The target is 4a-hydroxytetrahydrobiopterin dehydratase from Chromatiaceae.

Target sequence: MNQSDWRERNRPARLERRLNFADYDHTRDFLEDMAGVSERLGYYPDISFGRTHVSITIHAEDGAECVDPARRALAGEVDALLARSQGASS

Starting minibinder sequence: SEEAEIIRQEVEAGKRVIREDRHLISPEELAHVEEFIRVGEKFLREHEAARGDEEKQREIEMEYAQELLLTLLKMLAVIEKVEQRKQ

Predicted starting complex, target first:
């Protein structure tokens, strides 16, 4: 079962999410969309991926106690991408 | 490793599109494909050179992770556009 929620962590402050996909085509499509979001927002989170999984870490700015609103917006955009990819056929 | 296998596969995909479909690739698109190939081949050489040292291989994977991701995705977008133009 895929977790839809981001996990908020401390020391250091960050948001973490692990995603699973049916195959590499789905993983690759998500990574492409996610890169576009990162470019638009001007922030690139840490990403680890394989053929069917992606792990994302969104870090707070140095010294911050929590992830800033702009970077939290990245997490929301990722959620929107996932919702569209599951239901997007016209 | 799984990451190295994926990168090797995608470097070959980039070389194929340059070899077979160069006439369908703009200068900007070609630069994206060539950049991924350069980064991917450098990663693969360092990763293979560290064969047998799993800790060193993981360090190399972490070092290259962001650049590999960004350049790969730009190349994949080019490959999709080229495939559409071939219809």
């Amino acid at each position: 079962m895929n977790q839809s929620d981001w996990r908020e962590r401390n020391r250091p402050a960050r948001l973490e999410r692990r995603l699973n996909f049916a195959d590499y085509d789905h993983t690759r499509d998500f990574l492409e969309d996610m890169a576009g979001v990162s470019e638009r927002l001007g922030y690139y989170p840490d990403i680890s991926f394989g053929r069917t999984h992606v792990s994302i870490t969104i870090h707070a700015e140095d010294g911050a106690e929590c992830v800033d609103p702009a970077r939290r917006a990245l997490a929301g955009e990722v959620d929107a991408l996932l919702a569209r990819s599951q239901g997007a056929s016209s | 490793s799984e990451e190295a296998e994926i990168i090797r596969q995608e470097v070959e995909a980039g070389k194929r599109v340059i070899r077979e479909d160069r006439h369908l690739i703009s200068p900007e698109e070609l630069a994206h494909v060539e950049e991924f190939i350069r980064v991917g081949e450098k990663f693969l050489r360092e990763h293979e050179a560290a064969r047998g040292d799993e800790e060193k291989q993981r360090e190399i994977e972490m070092e290259y992770a962001q650049e590999l991701l960004l350049t790969l995705l730009k190349m994949l977008a080019v490959i999709e556009k080229v495939e559409q133009r071939k219809q």

All structures and effects on binding described here are computed predictions, not laboratory measurements.

Trial 1. With the starting design as the template, what does Q66V in the binder's third helix do?

Prediction: The variant scores below the template. The binder's Gln66 only grazes target Tyr44, yet with valine there the binder cannot be placed reliably on the target. So light a contact hardly explains the result, though valine's poor fit to helices may contribute.

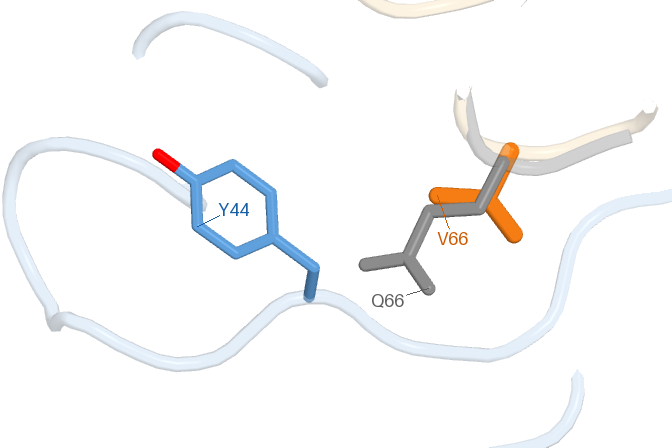
Q66V near target Tyr44, with the variant laid onto the template's pose, the old side chain gray, the new one orange and the target blue. Throughout, dashed lines are the polar contacts of just the one model drawn; some don't hold up in repeat predictions, and the text doesn't count them.

Trial 2. What follows from reversing a charge in the binder's first helix with E10R?

Prediction: The change is predicted to weaken binding. Binder Glu10 rests against target Tyr24, hydrogen-bonds to it and forms a salt bridge with target Arg28. The variant has no dependable bound structure, plausibly because arginine replaces the attraction to Arg28 with repulsion.

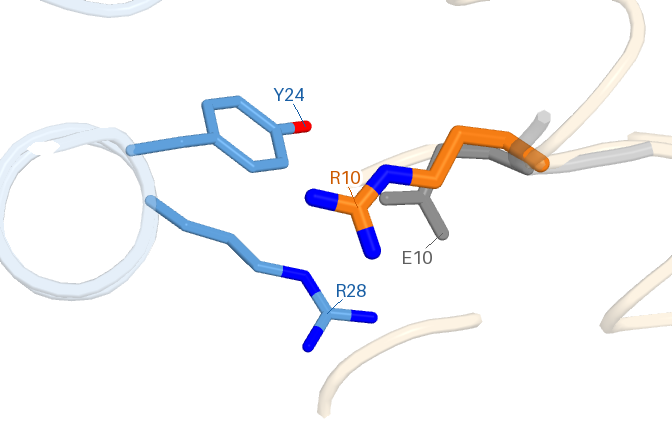
E10R laid onto the template's pose, with target Tyr24 and Arg28.

Trial 3. How does E2T, at the start of the binder's first helix, fare?

Prediction: It scores about level with the template, which stays. Binder Glu2 lies against target Gly50 and hydrogen-bonds to the backbone of Arg51, whereas threonine only brushes Arg51. The binder shifts, also losing its Gln9 hydrogen bond to target Arg51 and its Leu76 contact with target Arg28. These interactions appear dispensable here.

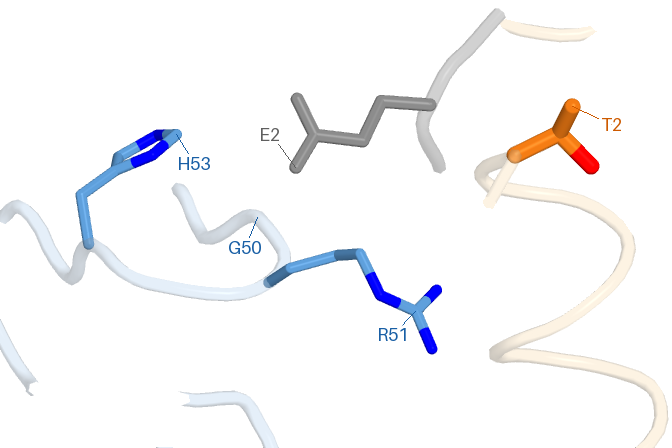
E2T with target Gly50, Arg51 and His53.

Trial 4. What happens when Q66Y and L72W put two aromatic side chains on the binder's third helix?

Prediction: The pair underperforms in silico. In the template, binder Gln66 skims target Tyr44 and binder Leu72 sits against target Phe49. The variant's placement is too uncertain to read new contacts. The rings may crowd the interface, but neither can be blamed alone.

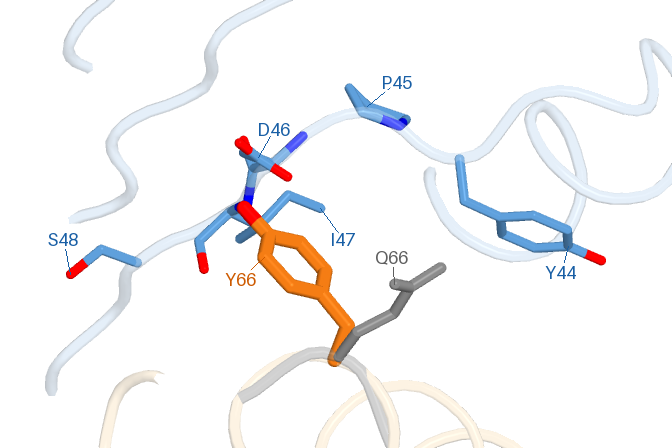
Q66Y laid onto the template's pose, with target Tyr44 through Ser48.

Trial 5. Does L70Y, in the binder's third helix, make a difference?

Prediction: Binding is predicted to stay much the same, and the template is retained. Binder Leu70 leans on target Tyr44, while tyrosine finds no lasting partner. Elsewhere, binder Glu2 gains packing against target Arg51. The leucine's contact seems to contribute little.

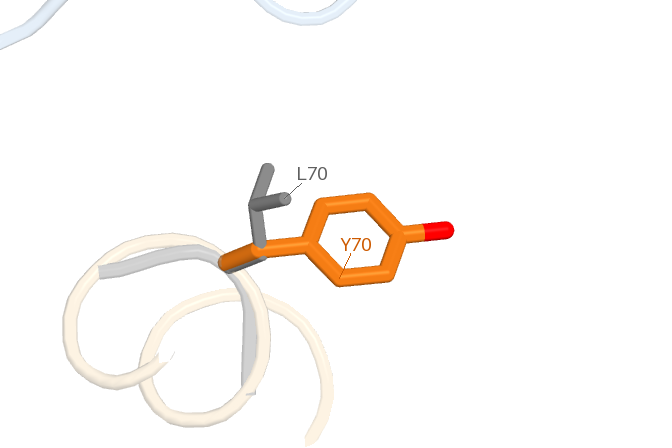
L70Y with the template laid onto the new pose and no target residue near enough to draw.

Trial 6. What is the effect of E3F in the binder's first helix together with L72F in its third?

Prediction: This variant scores far above the template and replaces it, carrying both changes forward. Binder Glu3 has no stable target contact, while Phe3 lightly touches target Phe49. Binder Phe72 packs against that same ring, as Leu72 does. At target Arg51, binder Glu2 gains packing and binder Gln9 loses its hydrogen bond. Aromatic neighbors may cover Phe49 more fully, though the trial does not separate the two changes.

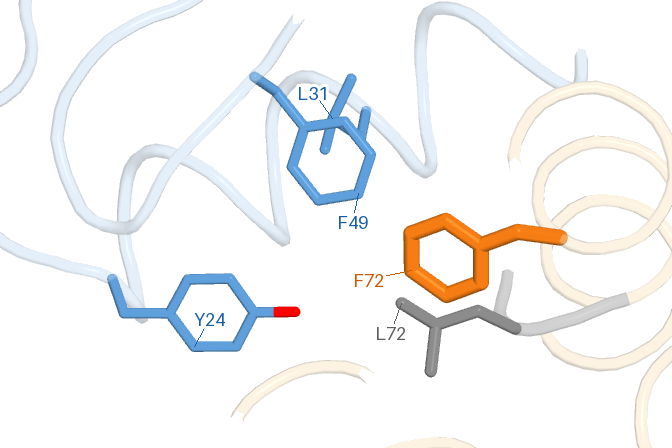
L72F with target Tyr24, Leu31 and Phe49.

Trial 7. How do L76V and E80R, a turn apart on the binder's third helix, compare with the template?

Prediction: Together they score below it. Binder Leu76 contacts target Leu31 and Glu32, but the shorter valine reaches only Glu32. Binder Glu80 sits near the like charge of target Asp33, whereas arginine forms a salt bridge with Asp33 and a hydrogen bond to the Glu32 backbone. Lost hydrophobic packing may outweigh the better charge match, although neither change is tested alone.

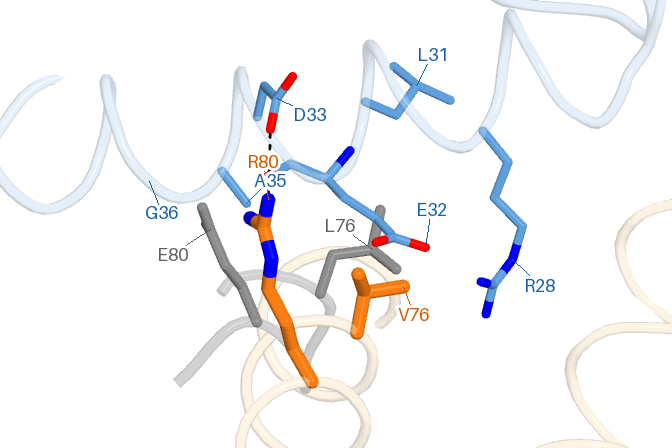
L76V and E80R with nearby target residues, including Leu31, Glu32 and Asp33.

Trial 8. What does E10R do now that the template carries Phe3 and Phe72?

Prediction: It is predicted to weaken binding greatly. Binder Glu10 still hydrogen-bonds to target Tyr24, and both packs and pairs its charge with target Arg28. With arginine, no convincing bound arrangement emerges. The added phenylalanines apparently cannot make up for a reversed charge at this site.

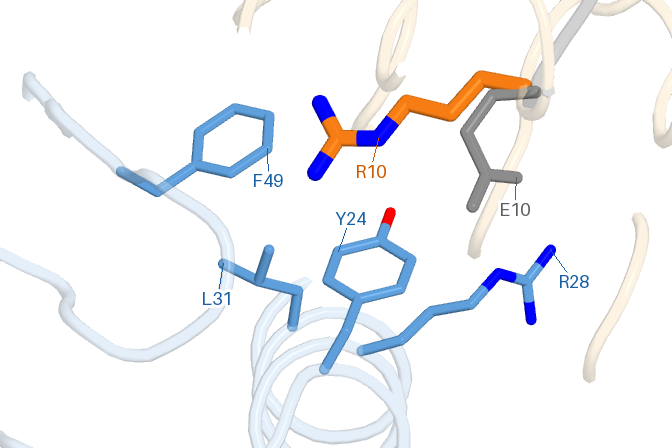
E10R laid onto the template's pose, with target Tyr24, Arg28, Leu31 and Phe49.

Trial 9. What comes of E80L, which trades an acid for a hydrophobic side chain in the binder's third helix?

Prediction: It outperforms the template in silico by a wide margin and becomes the new template. Binder Glu80 lies close to negatively charged target Asp33, while leucine packs against target Glu32. Binder Ile6 also gains contact with target Phe49, and binder Leu73 with target Met34. Leucine probably relieves repulsion while covering the nonpolar part of Glu32, since even a charged residue offers carbon atoms to pack against.

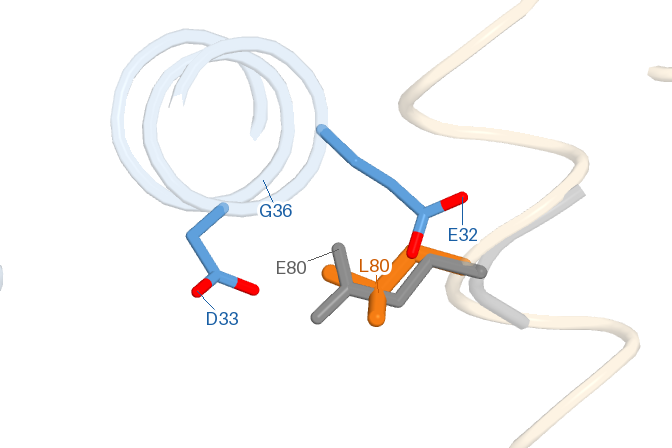
E80L with target Glu32, Asp33 and Gly36.

Trial 10. How does the binder respond to K74Y and I79H in its third helix?

Prediction: The variant scores below the template. Binder residue 74 lies against target Tyr44 as either lysine or tyrosine. Binder Ile79 just reaches target Arg28 and Glu32, whereas histidine hydrogen-bonds to Glu32. These contacts do not explain the decline, but an added hydrogen bond need not help when it replaces bonds to water.

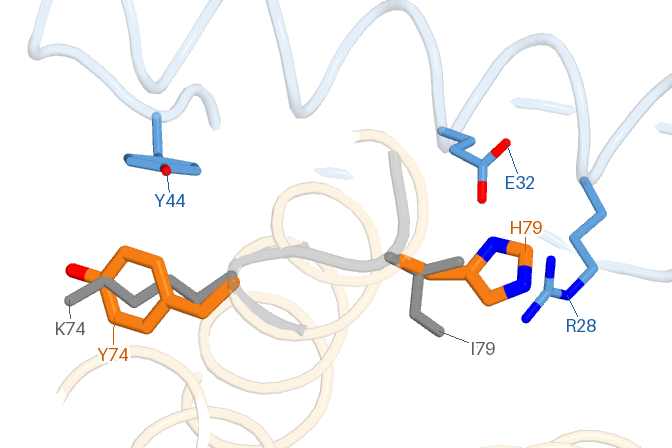
I79H and K74Y with target Arg28, Glu32 and Tyr44.

Trial 11. What about I60V, earlier in the binder's third helix?

Prediction: It performs on a par with the template in silico and is not kept. Neither isoleucine nor valine makes a persistent target contact here, so removing one carbon probably leaves the interface undisturbed.

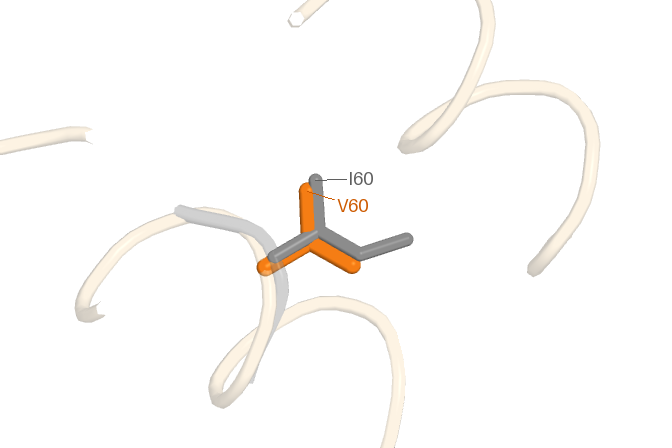
I60V, with no target residue close enough to show.

Trial 12. What do two conservative changes in the binder's third helix, I79L and E83D, bring?

Prediction: They are predicted to weaken binding. Binder residue 79 still only grazes target Arg28 and Glu32, and binder Asp83, like Glu83, holds a negative charge near Glu32. Farther away, binder Gln9 loses its packing against target Tyr24. That loss may matter, but the local contacts offer no clear cause.

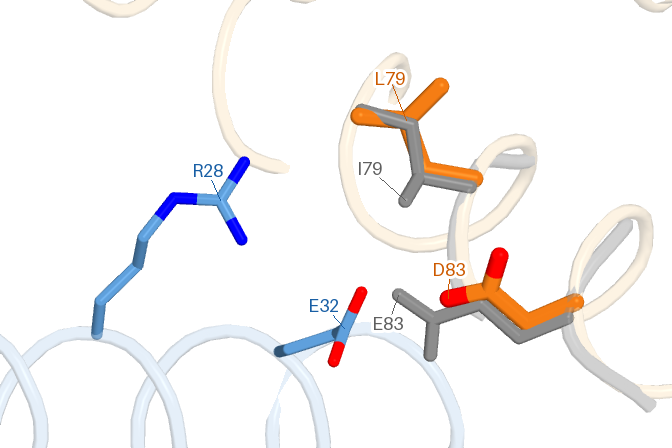
I79L and E83D with target Arg28 and Glu32.

Trial 13. How does the larger ring introduced by L70W fare on the binder's third helix?

Prediction: It underperforms the template in silico. Binder Leu70 rests on target Tyr44, while tryptophan instead hydrogen-bonds to target Asp46. Tyrosine gives up the same packing without penalty on an earlier template, so the cost may come from accommodating tryptophan's bulk.

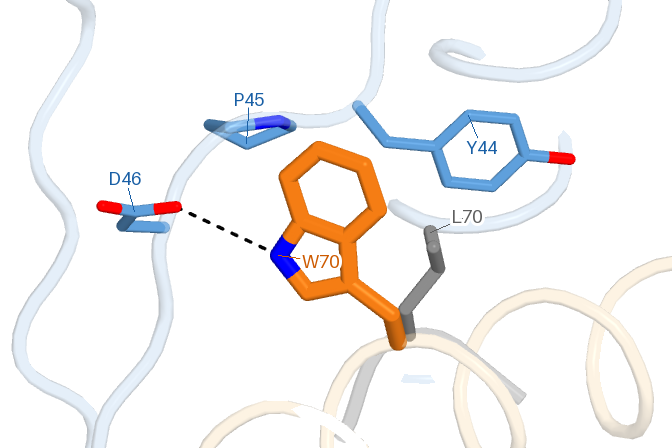
L70W with target Tyr44, Pro45 and Asp46.

Trial 14. What results from combining L73F and E83R in the binder's third helix?

Prediction: The combination scores below the template. Binder Leu73 nestles among target Met34, Ala35, Tyr44 and Ile47, and phenylalanine extends that reach to Leu31 and Ser38. Binder Arg83 turns a like-charge pairing with target Glu32 into a salt bridge, but approaches positively charged target Arg28. Either crowding by the ring or the new repulsion could be responsible, so more contacts need not mean a better fit.

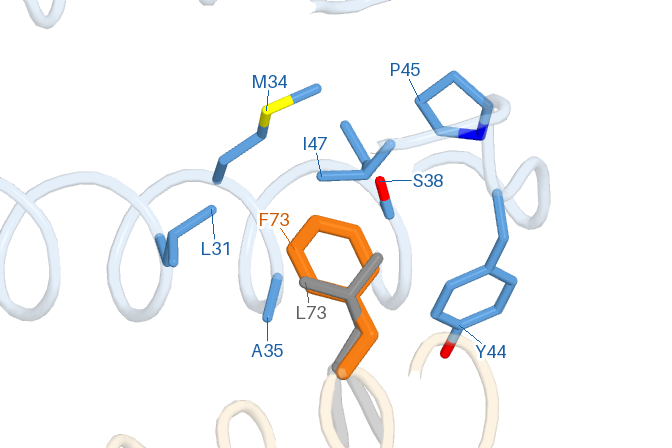
L73F among target residues including Leu31, Met34, Ala35, Ser38, Tyr44 and Ile47.

Trial 15. What happens with E10F in the binder's first helix and L69M in its third?

Prediction: The variant scores far below the template. Binder Glu10 normally engages target Tyr24 and Arg28, and binder Leu69 contacts target Ile47 and Phe49. No trustworthy complex is obtained after the changes. Phenylalanine cannot supply glutamate's hydrogen bond or salt bridge, an explanation consistent with both E10R trials, though methionine may also play a part.

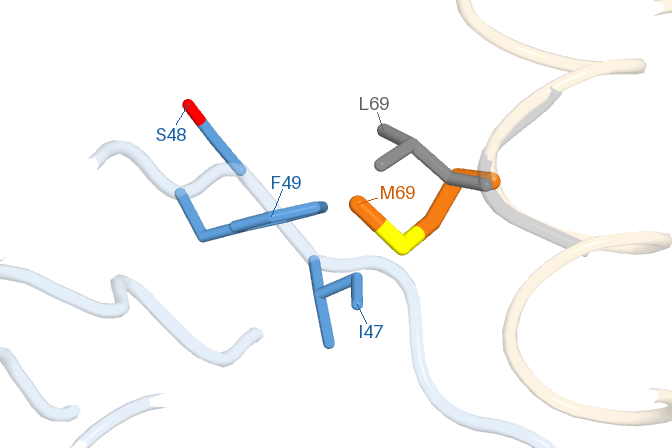
L69M laid onto the template's pose, with target Ile47, Ser48 and Phe49.

Trial 16. What does shortening a side chain in the binder's third helix with L69A do?

Prediction: The change is predicted to strengthen binding, and the variant becomes the template. Binder Leu69 contacts target Ile47 and Phe49, while alanine keeps only Ile47. The binder's Phe3 now settles against Phe49 as its Ile6 loses that contact. Binder Glu2 trades its hydrogen bond to the backbone of target Arg51 for a salt bridge, and binder Gln9 stops packing against target Tyr24. Alanine favors helices, and its small size may let Phe49 fit better against the binder's rings.

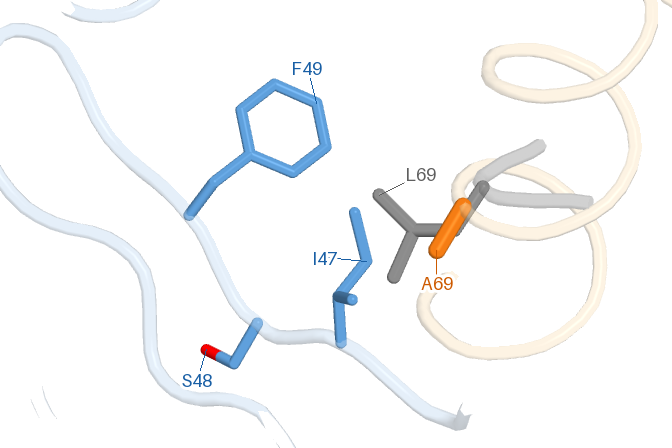
L69A with target Ile47, Ser48 and Phe49.

Trial 17. How do L70A and K74R, on neighboring turns of the binder's third helix, perform?

Prediction: They score about the same as the template and are not adopted. Alanine gives up binder Leu70's contact with target Tyr44, while Arg74 lies against that ring as lysine does. Binder Ala69 gains contact with target Phe49, and packing against target Glu39 passes from binder Ala77 to Lys81. The gains and losses may cancel, and Leu70 again looks dispensable.

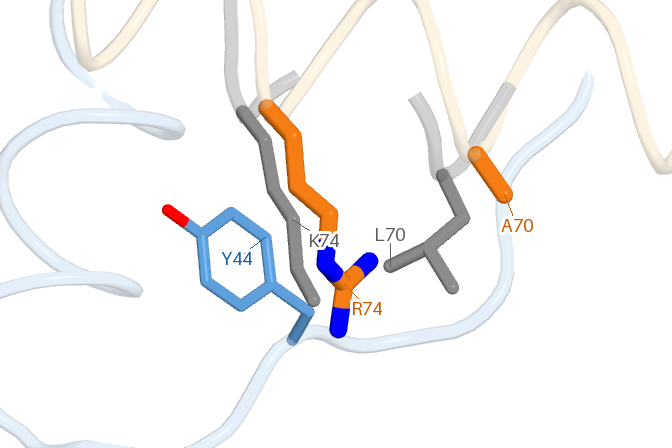
K74R and L70A with target Tyr44.

The best design overall comes from trial 16. It carries E3F, L69A, L72F and E80L, scores far above the starting design and has a confidently predicted interface.

Final sequence: SEFAEIIRQEVEAGKRVIREDRHLISPEELAHVEEFIRVGEKFLREHEAARGDEEKQREIEMEYAQELALTFLKMLAVILKVEQRKQ

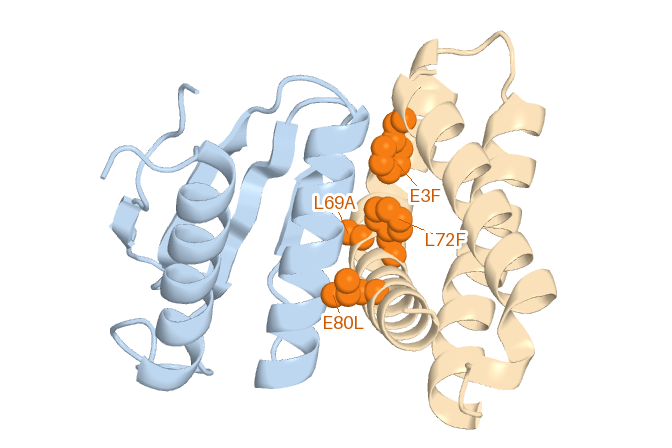
The whole final complex, with the target pale blue, the binder pale orange and the side chains that differ from the start as orange spheres.

The predictions favor a binder with a largely hydrophobic face and an acidic anchor at position 10, where glutamate meets target Tyr24 and Arg28. Around target Phe49 and Ile47, they favor phenylalanines at binder positions 3 and 72, tested only as a pair, with a small alanine at 69. Leucine suits binder position 73, against target Met34, Ala35, Tyr44 and Ile47, and position 76, against target Leu31 and Glu32, although alternatives at both come only from paired changes. The evidence is more direct at binder position 80, where leucine is strongly preferred to glutamate beside the target's acidic Glu32 and Asp33.

Binder positions 2, 60 and 70 tolerate some variation. The predictions argue against removing or reversing the charge at 10, keeping an acid at 80, and placing valine at 66 or tryptophan at 70. More tentatively, they disfavor tryptophan at 72, phenylalanine at 73 and valine at 76. Side chains matched in size and charge to their patch of the target appear to matter more than extra bulk or an extra hydrogen bond.